Researcher: The starting design is a nanobody against a DUF7673 family protein from Gammaproteobacteria, possibly just one domain of it.

Target: ADPIEQDDTQWQRTRAAREAAGLPALVRLFEVAQTHGGQAATVRRFLLGLYNGHAWPMNLNDLRGLDGSTQADVLAVLAMDMSPRREIHHYVAGAEALLRTWGQRRTKKR

Starting nanobody: DVQLQASGGGSVQAGGSLRLSCVASQNLPDNALMGWYRQVPGSQRERVALILGDVTDYAGSVEGRFTISRDNAKNSIYLQMNNLKPEDSAVYYCRALLSSVYWGQGTQVTVSS

Predicted structure:
Amino acid sequence: ADPIEQDDTQWQRTRAAREAAGLPALVRLFEVAQTHGGQAATVRRFLLGLYNGHAWPMNLNDLRGLDGSTQADVLAVLAMDMSPRREIHHYVAGAEALLRTWGQRRTKKR
Amino acid sequence: DVQLQASGGGSVQAGGSLRLSCVASQNLPDNALMGWYRQVPGSQRERVALILGDVTDYAGSVEGRFTISRDNAKNSIYLQMNNLKPEDSAVYYCRALLSSVYWGQGTQVTVSS
């Protein structure tokens, strides 16, 4: 087999494996982000950082406050998003609208 | 805007099976995040199963027993519930995430010992 073709095939398998783990993790993180629990704000900031890190930079130390299963989901999404087939907001319908709402949210109580 | 109609609940003995259906009032994109949640009185709704295209996700308590599926031609999702246990008794709600969250009316599932 062509060495260049073999390298491309291995990378394609790696990307596919990252998507296989990362898409379910992204689904769970979007679920957490829509709740009112203590982790929701941190997960929203994480997702916003992936969507537009220039507009909404993420303090990575905040991830320490997530429970272990949520931390594992963050890691899986990060792995997927380092060589993504799509932007994170294109995997889920309506995700961009939610992300922009979360990023622009200003309330009297916040 | 989107109406979701859930059905298929009922009463069964432990070990039994039920199949829930949820029909959307309009065609939804393949990447609409859809799913089933359940609620016992006095508790918050909890995730049971989610589906996004071919990707599925299950709560640990139901994995291996419940199967979510989607039929785009019928604008429907389903929840096949096998080996039902009394702790599965709840009102089950279907949900679709688009630019907003849309909920169906609940369908009661009651599992007797």

How does it sit?

Modeller: Every structure and outcome here is a prediction, with nothing measured in a lab. Numbering runs sequentially along each chain. The nanobody's Leu33, Leu50, Leu52 and Val55 cover a hydrophobic patch formed by the target's Leu23, Pro24, Val27 and Val92. In CDR1, Asn31 hydrogen-bonds to the backbone of target His90 and Ala93. Binder Asp57 pairs with target Arg28, while Arg95 and framework Tyr37 hold target Glu31. Binder Leu97 rests on target Leu98.

Researcher: What does Leu97→Gly in CDR3 do?

Modeller: It is predicted to bind better and becomes the working design. Position 97 gives up its contact with target Leu98, but the binder's own Leu98 gains one with target Phe30, and Asp57 shifts its packing from target Arg28 to Pro24. Glycine may let the loop settle more comfortably, although Leu52 leaves target Val27 and binder Arg47 nears the like-charged Arg28.

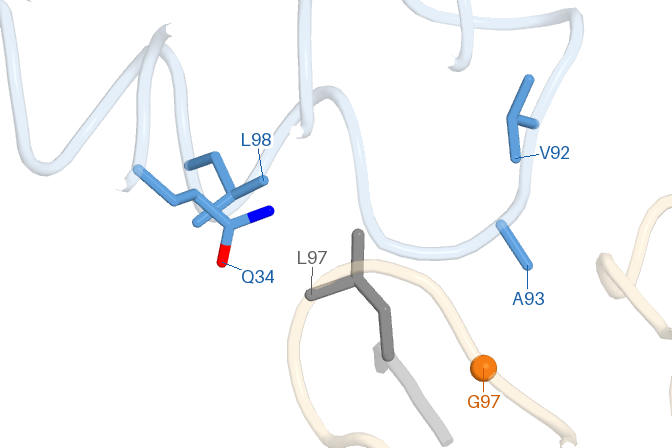
Leu97→Gly near target Gln34, Val92 and Leu98, with the old side chain gray, the new one orange and target residues blue. These views use one predicted model apiece and draw its polar contacts as dashes; the discussion ignores those that don't recur across predictions.

Researcher: And Leu52→Phe in CDR2?

Modeller: A predicted gain, and it is carried forward. Leucine touches target Leu23 and Val92, and phenylalanine reaches Val27 as well. The broad ring probably fills this hydrophobic patch more completely, outweighing the loss of binder Asn31's hydrogen bond to target His90.

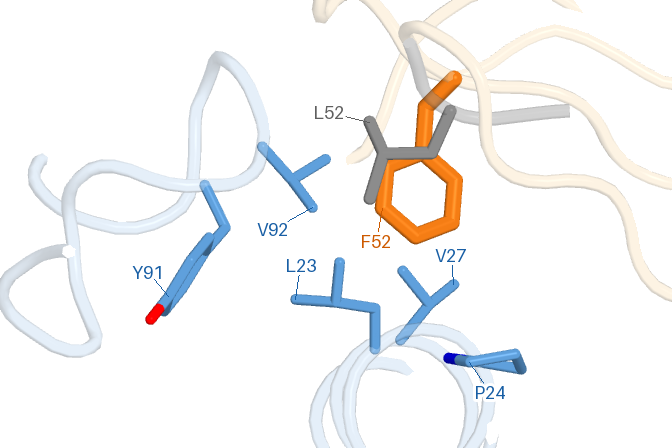
Leu52→Phe with target Leu23, Val27 and Val92.

Researcher: What about Val55→Leu, in the same loop?

Modeller: It comes out far behind in the prediction. Valine lies against target Leu23 and Pro24, whereas leucine keeps only Leu23, and binder Phe52 picks up Pro24. The compact, branched valine seems to fit this spot better.

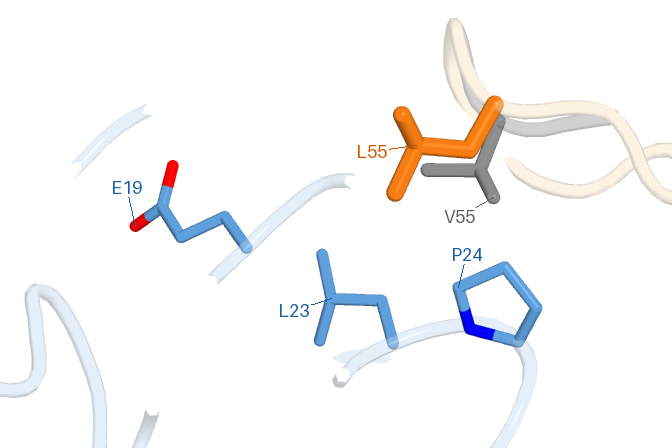
Val55→Leu beside target Leu23 and Pro24.

Researcher: Suppose Pro29→Leu in CDR1 comes with Asp57→Thr in CDR2?

Modeller: That variant underperforms badly in silico. Position 29 only grazes target Ala93 either way. Thr57 stays on target Pro24 but cannot form the salt bridge to Arg28. Losing proline's rigidity or adding threonine's branch could also matter, so the cause remains open.

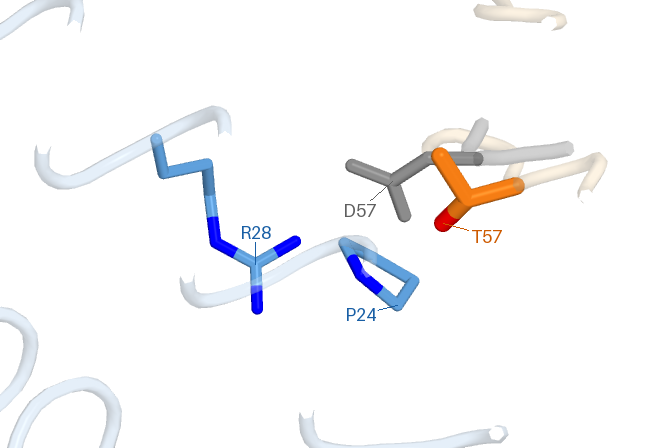
Asp57→Thr with target Pro24 and Arg28.

Researcher: How do Leu33→Ile in CDR1 and Leu98→Phe in CDR3 fare together?

Modeller: They give a large predicted loss. Ile33 keeps target Val27 and adds Val92. Phe98 keeps leucine's hydrophobic partners and adds target Gly94, but its backbone hydrogen bond to Gln34 disappears, and binder Ser99 leaves Gly94. The ring may displace the loop, though either substitution could be responsible.

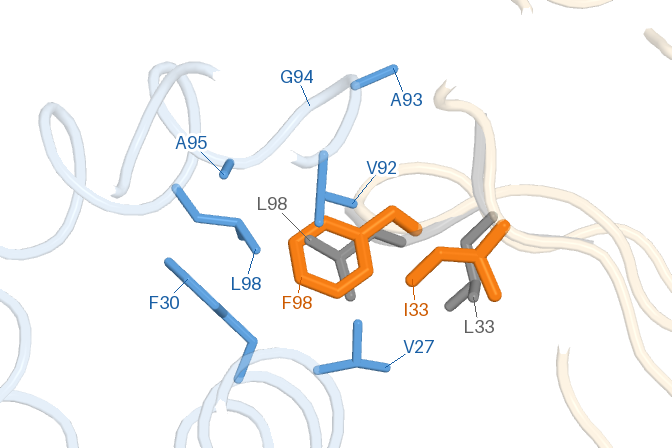
Leu98→Phe and Leu33→Ile among target Val27, Phe30, Val92, Gly94 and Leu98.

Researcher: What happens with Pro29→Phe and Leu50→Asp?

Modeller: The pair is predicted to bind far worse, and no reliable pose emerges. Binder Leu50, in CDR2, lies just at the edge of target Val27 and Glu31. Aspartate would put a negative charge beside a hydrophobic residue and another acid, a plausible penalty, but Phe29 may contribute too.

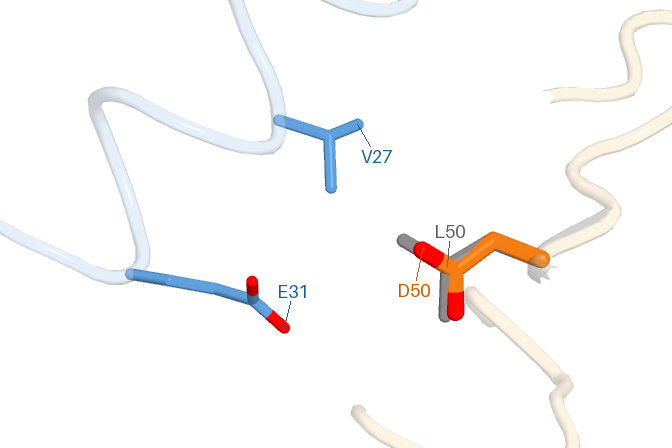
Leu50→Asp near target Val27 and Glu31, with the variant overlaid on the earlier pose.

Researcher: And Gly53→Asn in CDR2?

Modeller: The prediction is essentially unchanged, so the working design keeps glycine. Gly53 has no lasting contact, and asparagine merely brushes target Tyr91, apparently too lightly to matter.

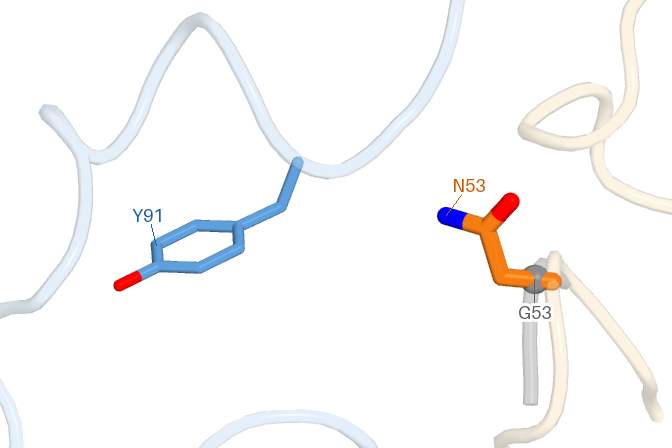
Gly53→Asn beside target Tyr91.

Researcher: What does Ser99→Thr in CDR3 do?

Modeller: It underperforms in silico. Serine nestles against target Gly94 and Leu98. Threonine keeps Leu98 and trades the packing on Gly94 for a hydrogen bond to its backbone. Branching so near the main chain may be awkward here, despite the new bond.

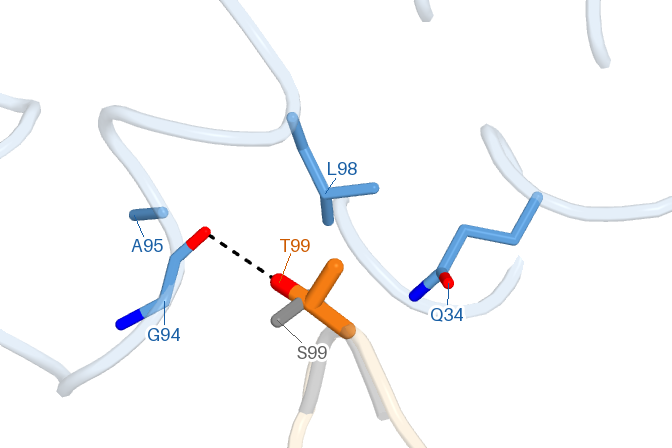
Ser99→Thr with target Gly94 and Leu98.

Researcher: How about Arg95→Asn, also in CDR3?

Modeller: The predicted loss is large, and the nanobody has no dependable placement. Arginine forms a salt bridge with target Glu31, which short, neutral asparagine cannot reproduce. That suggests this arginine anchors the interface.

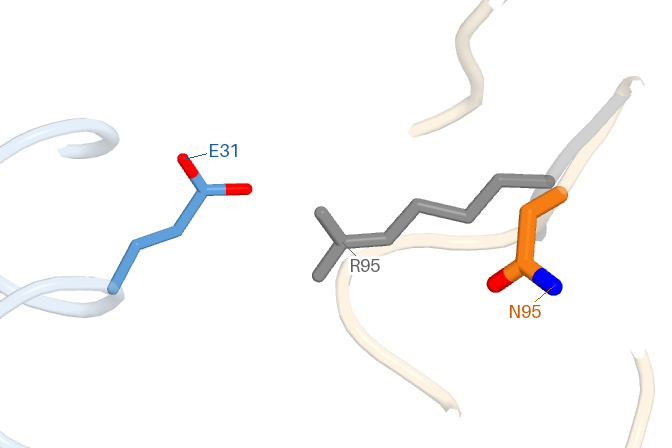
Arg95→Asn near target Glu31, with the variant overlaid on the earlier pose.

Researcher: And Phe52→Gly?

Modeller: It is predicted to bind much worse. Removing the ring removes its packing on target Leu23, Val27 and Val92, and binder Ser99 also slips off target Gly94. The patch appears to need a substantial hydrophobic side chain over it.

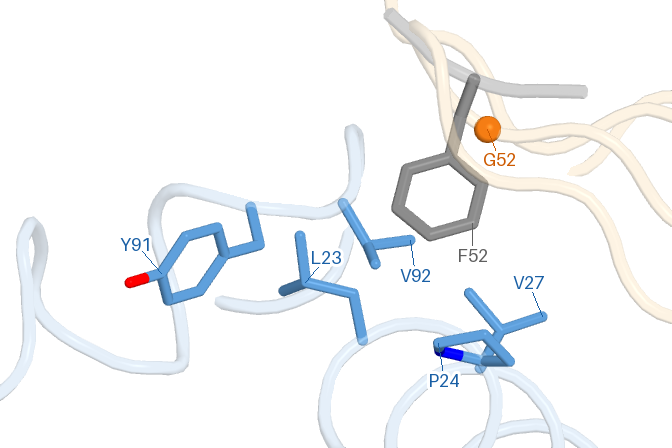
Phe52→Gly with target Leu23, Val27 and Val92.

Researcher: What if Phe52→Tyr is combined with Arg95→Ser?

Modeller: That falls far behind in the prediction, without a trustworthy pose. Tyrosine brings a hydroxyl to the hydrophobic patch, and serine cannot make the salt bridge to target Glu31. Since replacing Arg95 alone can undo the pose, this says little about tyrosine.

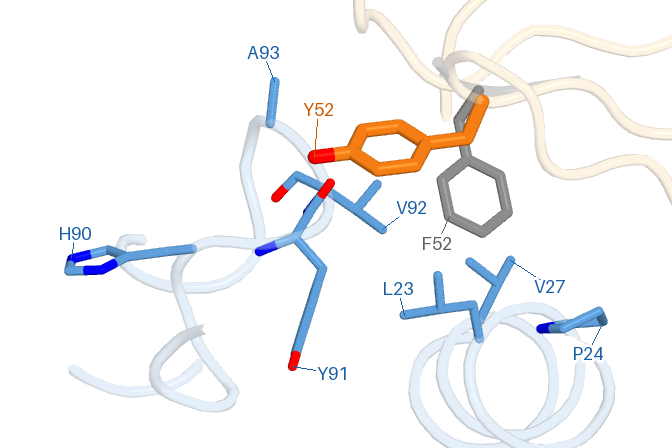
Phe52→Tyr near target Leu23, Val27 and Val92, with the variant overlaid on the earlier pose.

Researcher: What about Asn31→Val in CDR1?

Modeller: A predicted loss. Asparagine lies along the target's Tyr91, Val92 and Ala93. Valine keeps the packing and backbone hydrogen bond with Ala93 but lets go of Tyr91 and Val92. Asparagine's shape probably follows this target loop more closely.

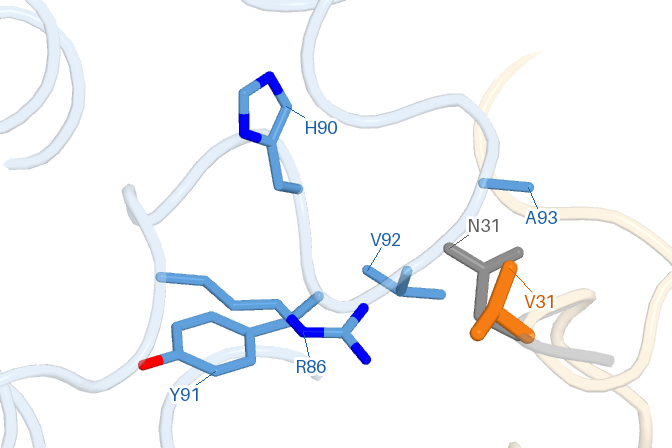
Asn31→Val with target Tyr91, Val92 and Ala93.

Researcher: How do Leu50→Met and Asp57→Asn do together?

Modeller: They outperform the working design in silico, and both are carried forward. Where leucine only skims the surface, flexible methionine settles on target Pro24 and Val27. Asn57 stays on Pro24 without the salt bridge to Arg28. Binder Pro29 now rests on target Ala93, while Tyr37 loses its hydrogen bond to Glu31. Better packing may explain the gain, though neither substitution is isolated. The Arg28 bridge looks dispensable here, so its loss alone may not explain the Thr57 variant.

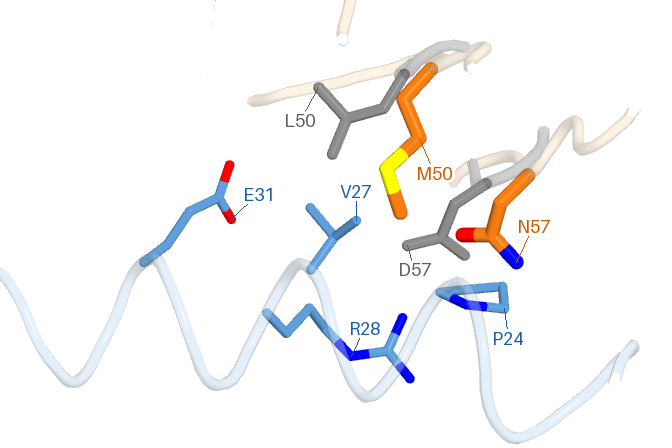
Asp57→Asn and Leu50→Met with target Pro24, Val27, Arg28 and Glu31.

Researcher: And Leu33→Phe with Ser99→Asp?

Modeller: This variant is predicted to bind far worse, and it adopts a different pose. Position 33 loses target Val27, position 99 loses target Gly94 and Leu98, and neither finds a stable partner. Crowding by the ring or a charge against a nonpolar surface could each be the cause.

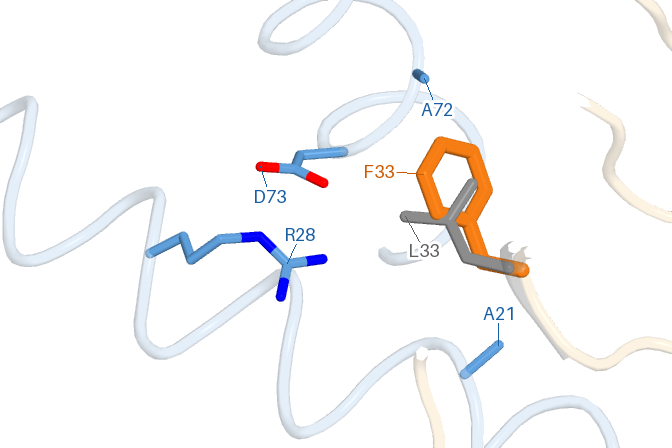
Leu33→Phe near target Ala21, Arg28, Ala72 and Asp73, with the old binder overlaid on the new pose.

Researcher: What does the binder's Leu98→Asp do?

Modeller: It underperforms severely in silico, leaving the placement uncertain. Leucine sits among the target's Phe30, Val92, Ala95 and Leu98, with its backbone bonded to Gln34. Burying a carboxylate in that hydrophobic pocket would probably be costly.

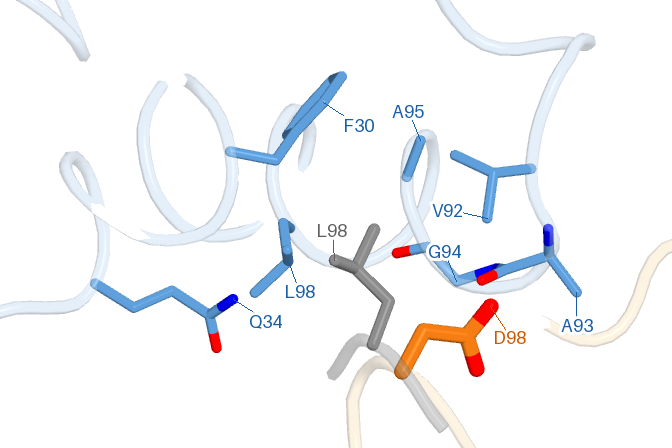
Leu98→Asp near target Phe30, Gln34, Val92, Ala95 and Leu98, with the variant overlaid on the earlier pose.

Researcher: What about Asn31→Gly with Phe52→Ile?

Modeller: They come out behind in the prediction. Gly31 retains the backbone hydrogen bond to target Ala93 but none of asparagine's packing. Ile52 only brushes the target's Leu23, Val27, Tyr91 and Val92. Both substitutions thin the interface, so they may share the cost.

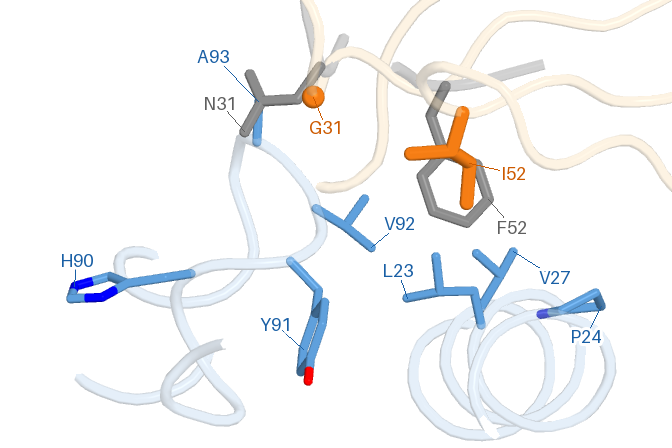
Asn31→Gly and Phe52→Ile with target Leu23, Val27, Tyr91, Val92 and Ala93.

Researcher: And Ser99→Asn?

Modeller: It is about level in the prediction, and serine stays. Asparagine rests on target Gly94 and Leu98 just as serine does, suggesting that either neutral polar side chain fits.

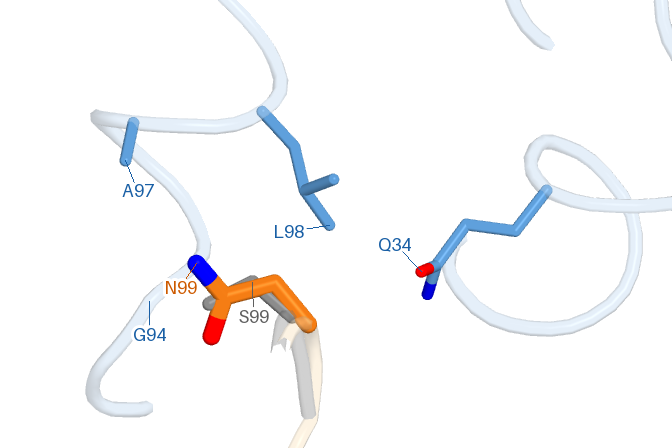
Ser99→Asn with target Gly94 and Leu98.

Researcher: What happens with Arg95→Lys?

Modeller: It is a large predicted loss, with no convincing pose. Lysine keeps the positive charge, so charge alone seems insufficient. Target Glu31 probably needs arginine's reach and its flat guanidinium group, which can engage both carboxylate oxygens.

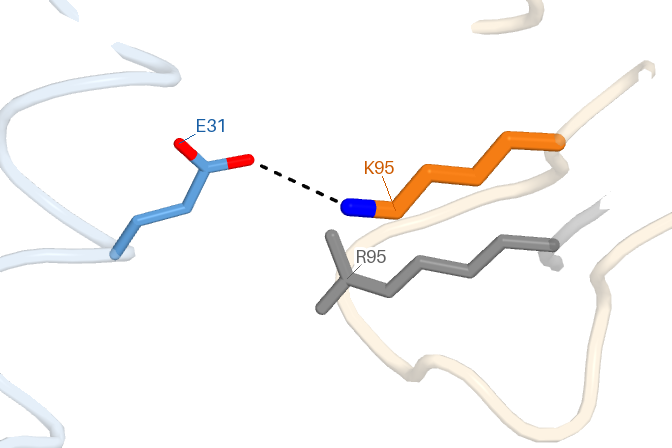
Arg95→Lys near target Glu31, with the variant overlaid on the earlier pose.

Researcher: Which design is best overall?

Modeller: The one carrying Leu97→Gly, Leu52→Phe, Leu50→Met and Asp57→Asn. It is predicted to bind far better than the start, and its modelled interface is confident, with framework Arg47 joining Arg95 in pairing with target Glu31.

Final nanobody: DVQLQASGGGSVQAGGSLRLSCVASQNLPDNALMGWYRQVPGSQRERVAMIFGDVTNYAGSVEGRFTISRDNAKNSIYLQMNNLKPEDSAVYYCRAGLSSVYWGQGTQVTVSS

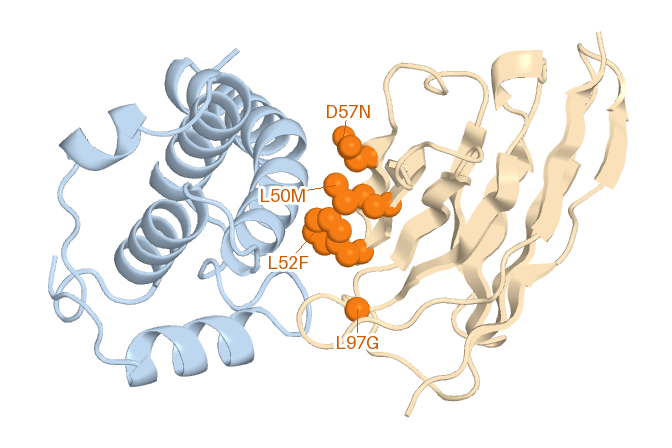
The whole final complex, with the target pale blue, the binder pale orange and side chains that differ from the start as orange spheres.

Researcher: So what does this target want from a binder?

Modeller: The predictions favor well-fitted hydrophobic cover for the target's Leu23, Pro24, Val27 and Val92: phenylalanine at binder position 52 and valine at 55, supported by Leu33 and by Met50 paired with Asn57. They favor leucine at 98 in the pocket by target Phe30, glycine before it at 97, and arginine specifically at 95 facing target Glu31. Asparagine at 31 suits the target loop from Tyr91 to Ala93, and serine or asparagine suits 99.

They argue against replacing Arg95, shrinking Phe52, lengthening Val55, branching at 31 or 99, and putting acidic side chains against the hydrophobic surfaces. Extra contacts or a new hydrogen bond are no assurance of a predicted gain if the surrounding fit suffers.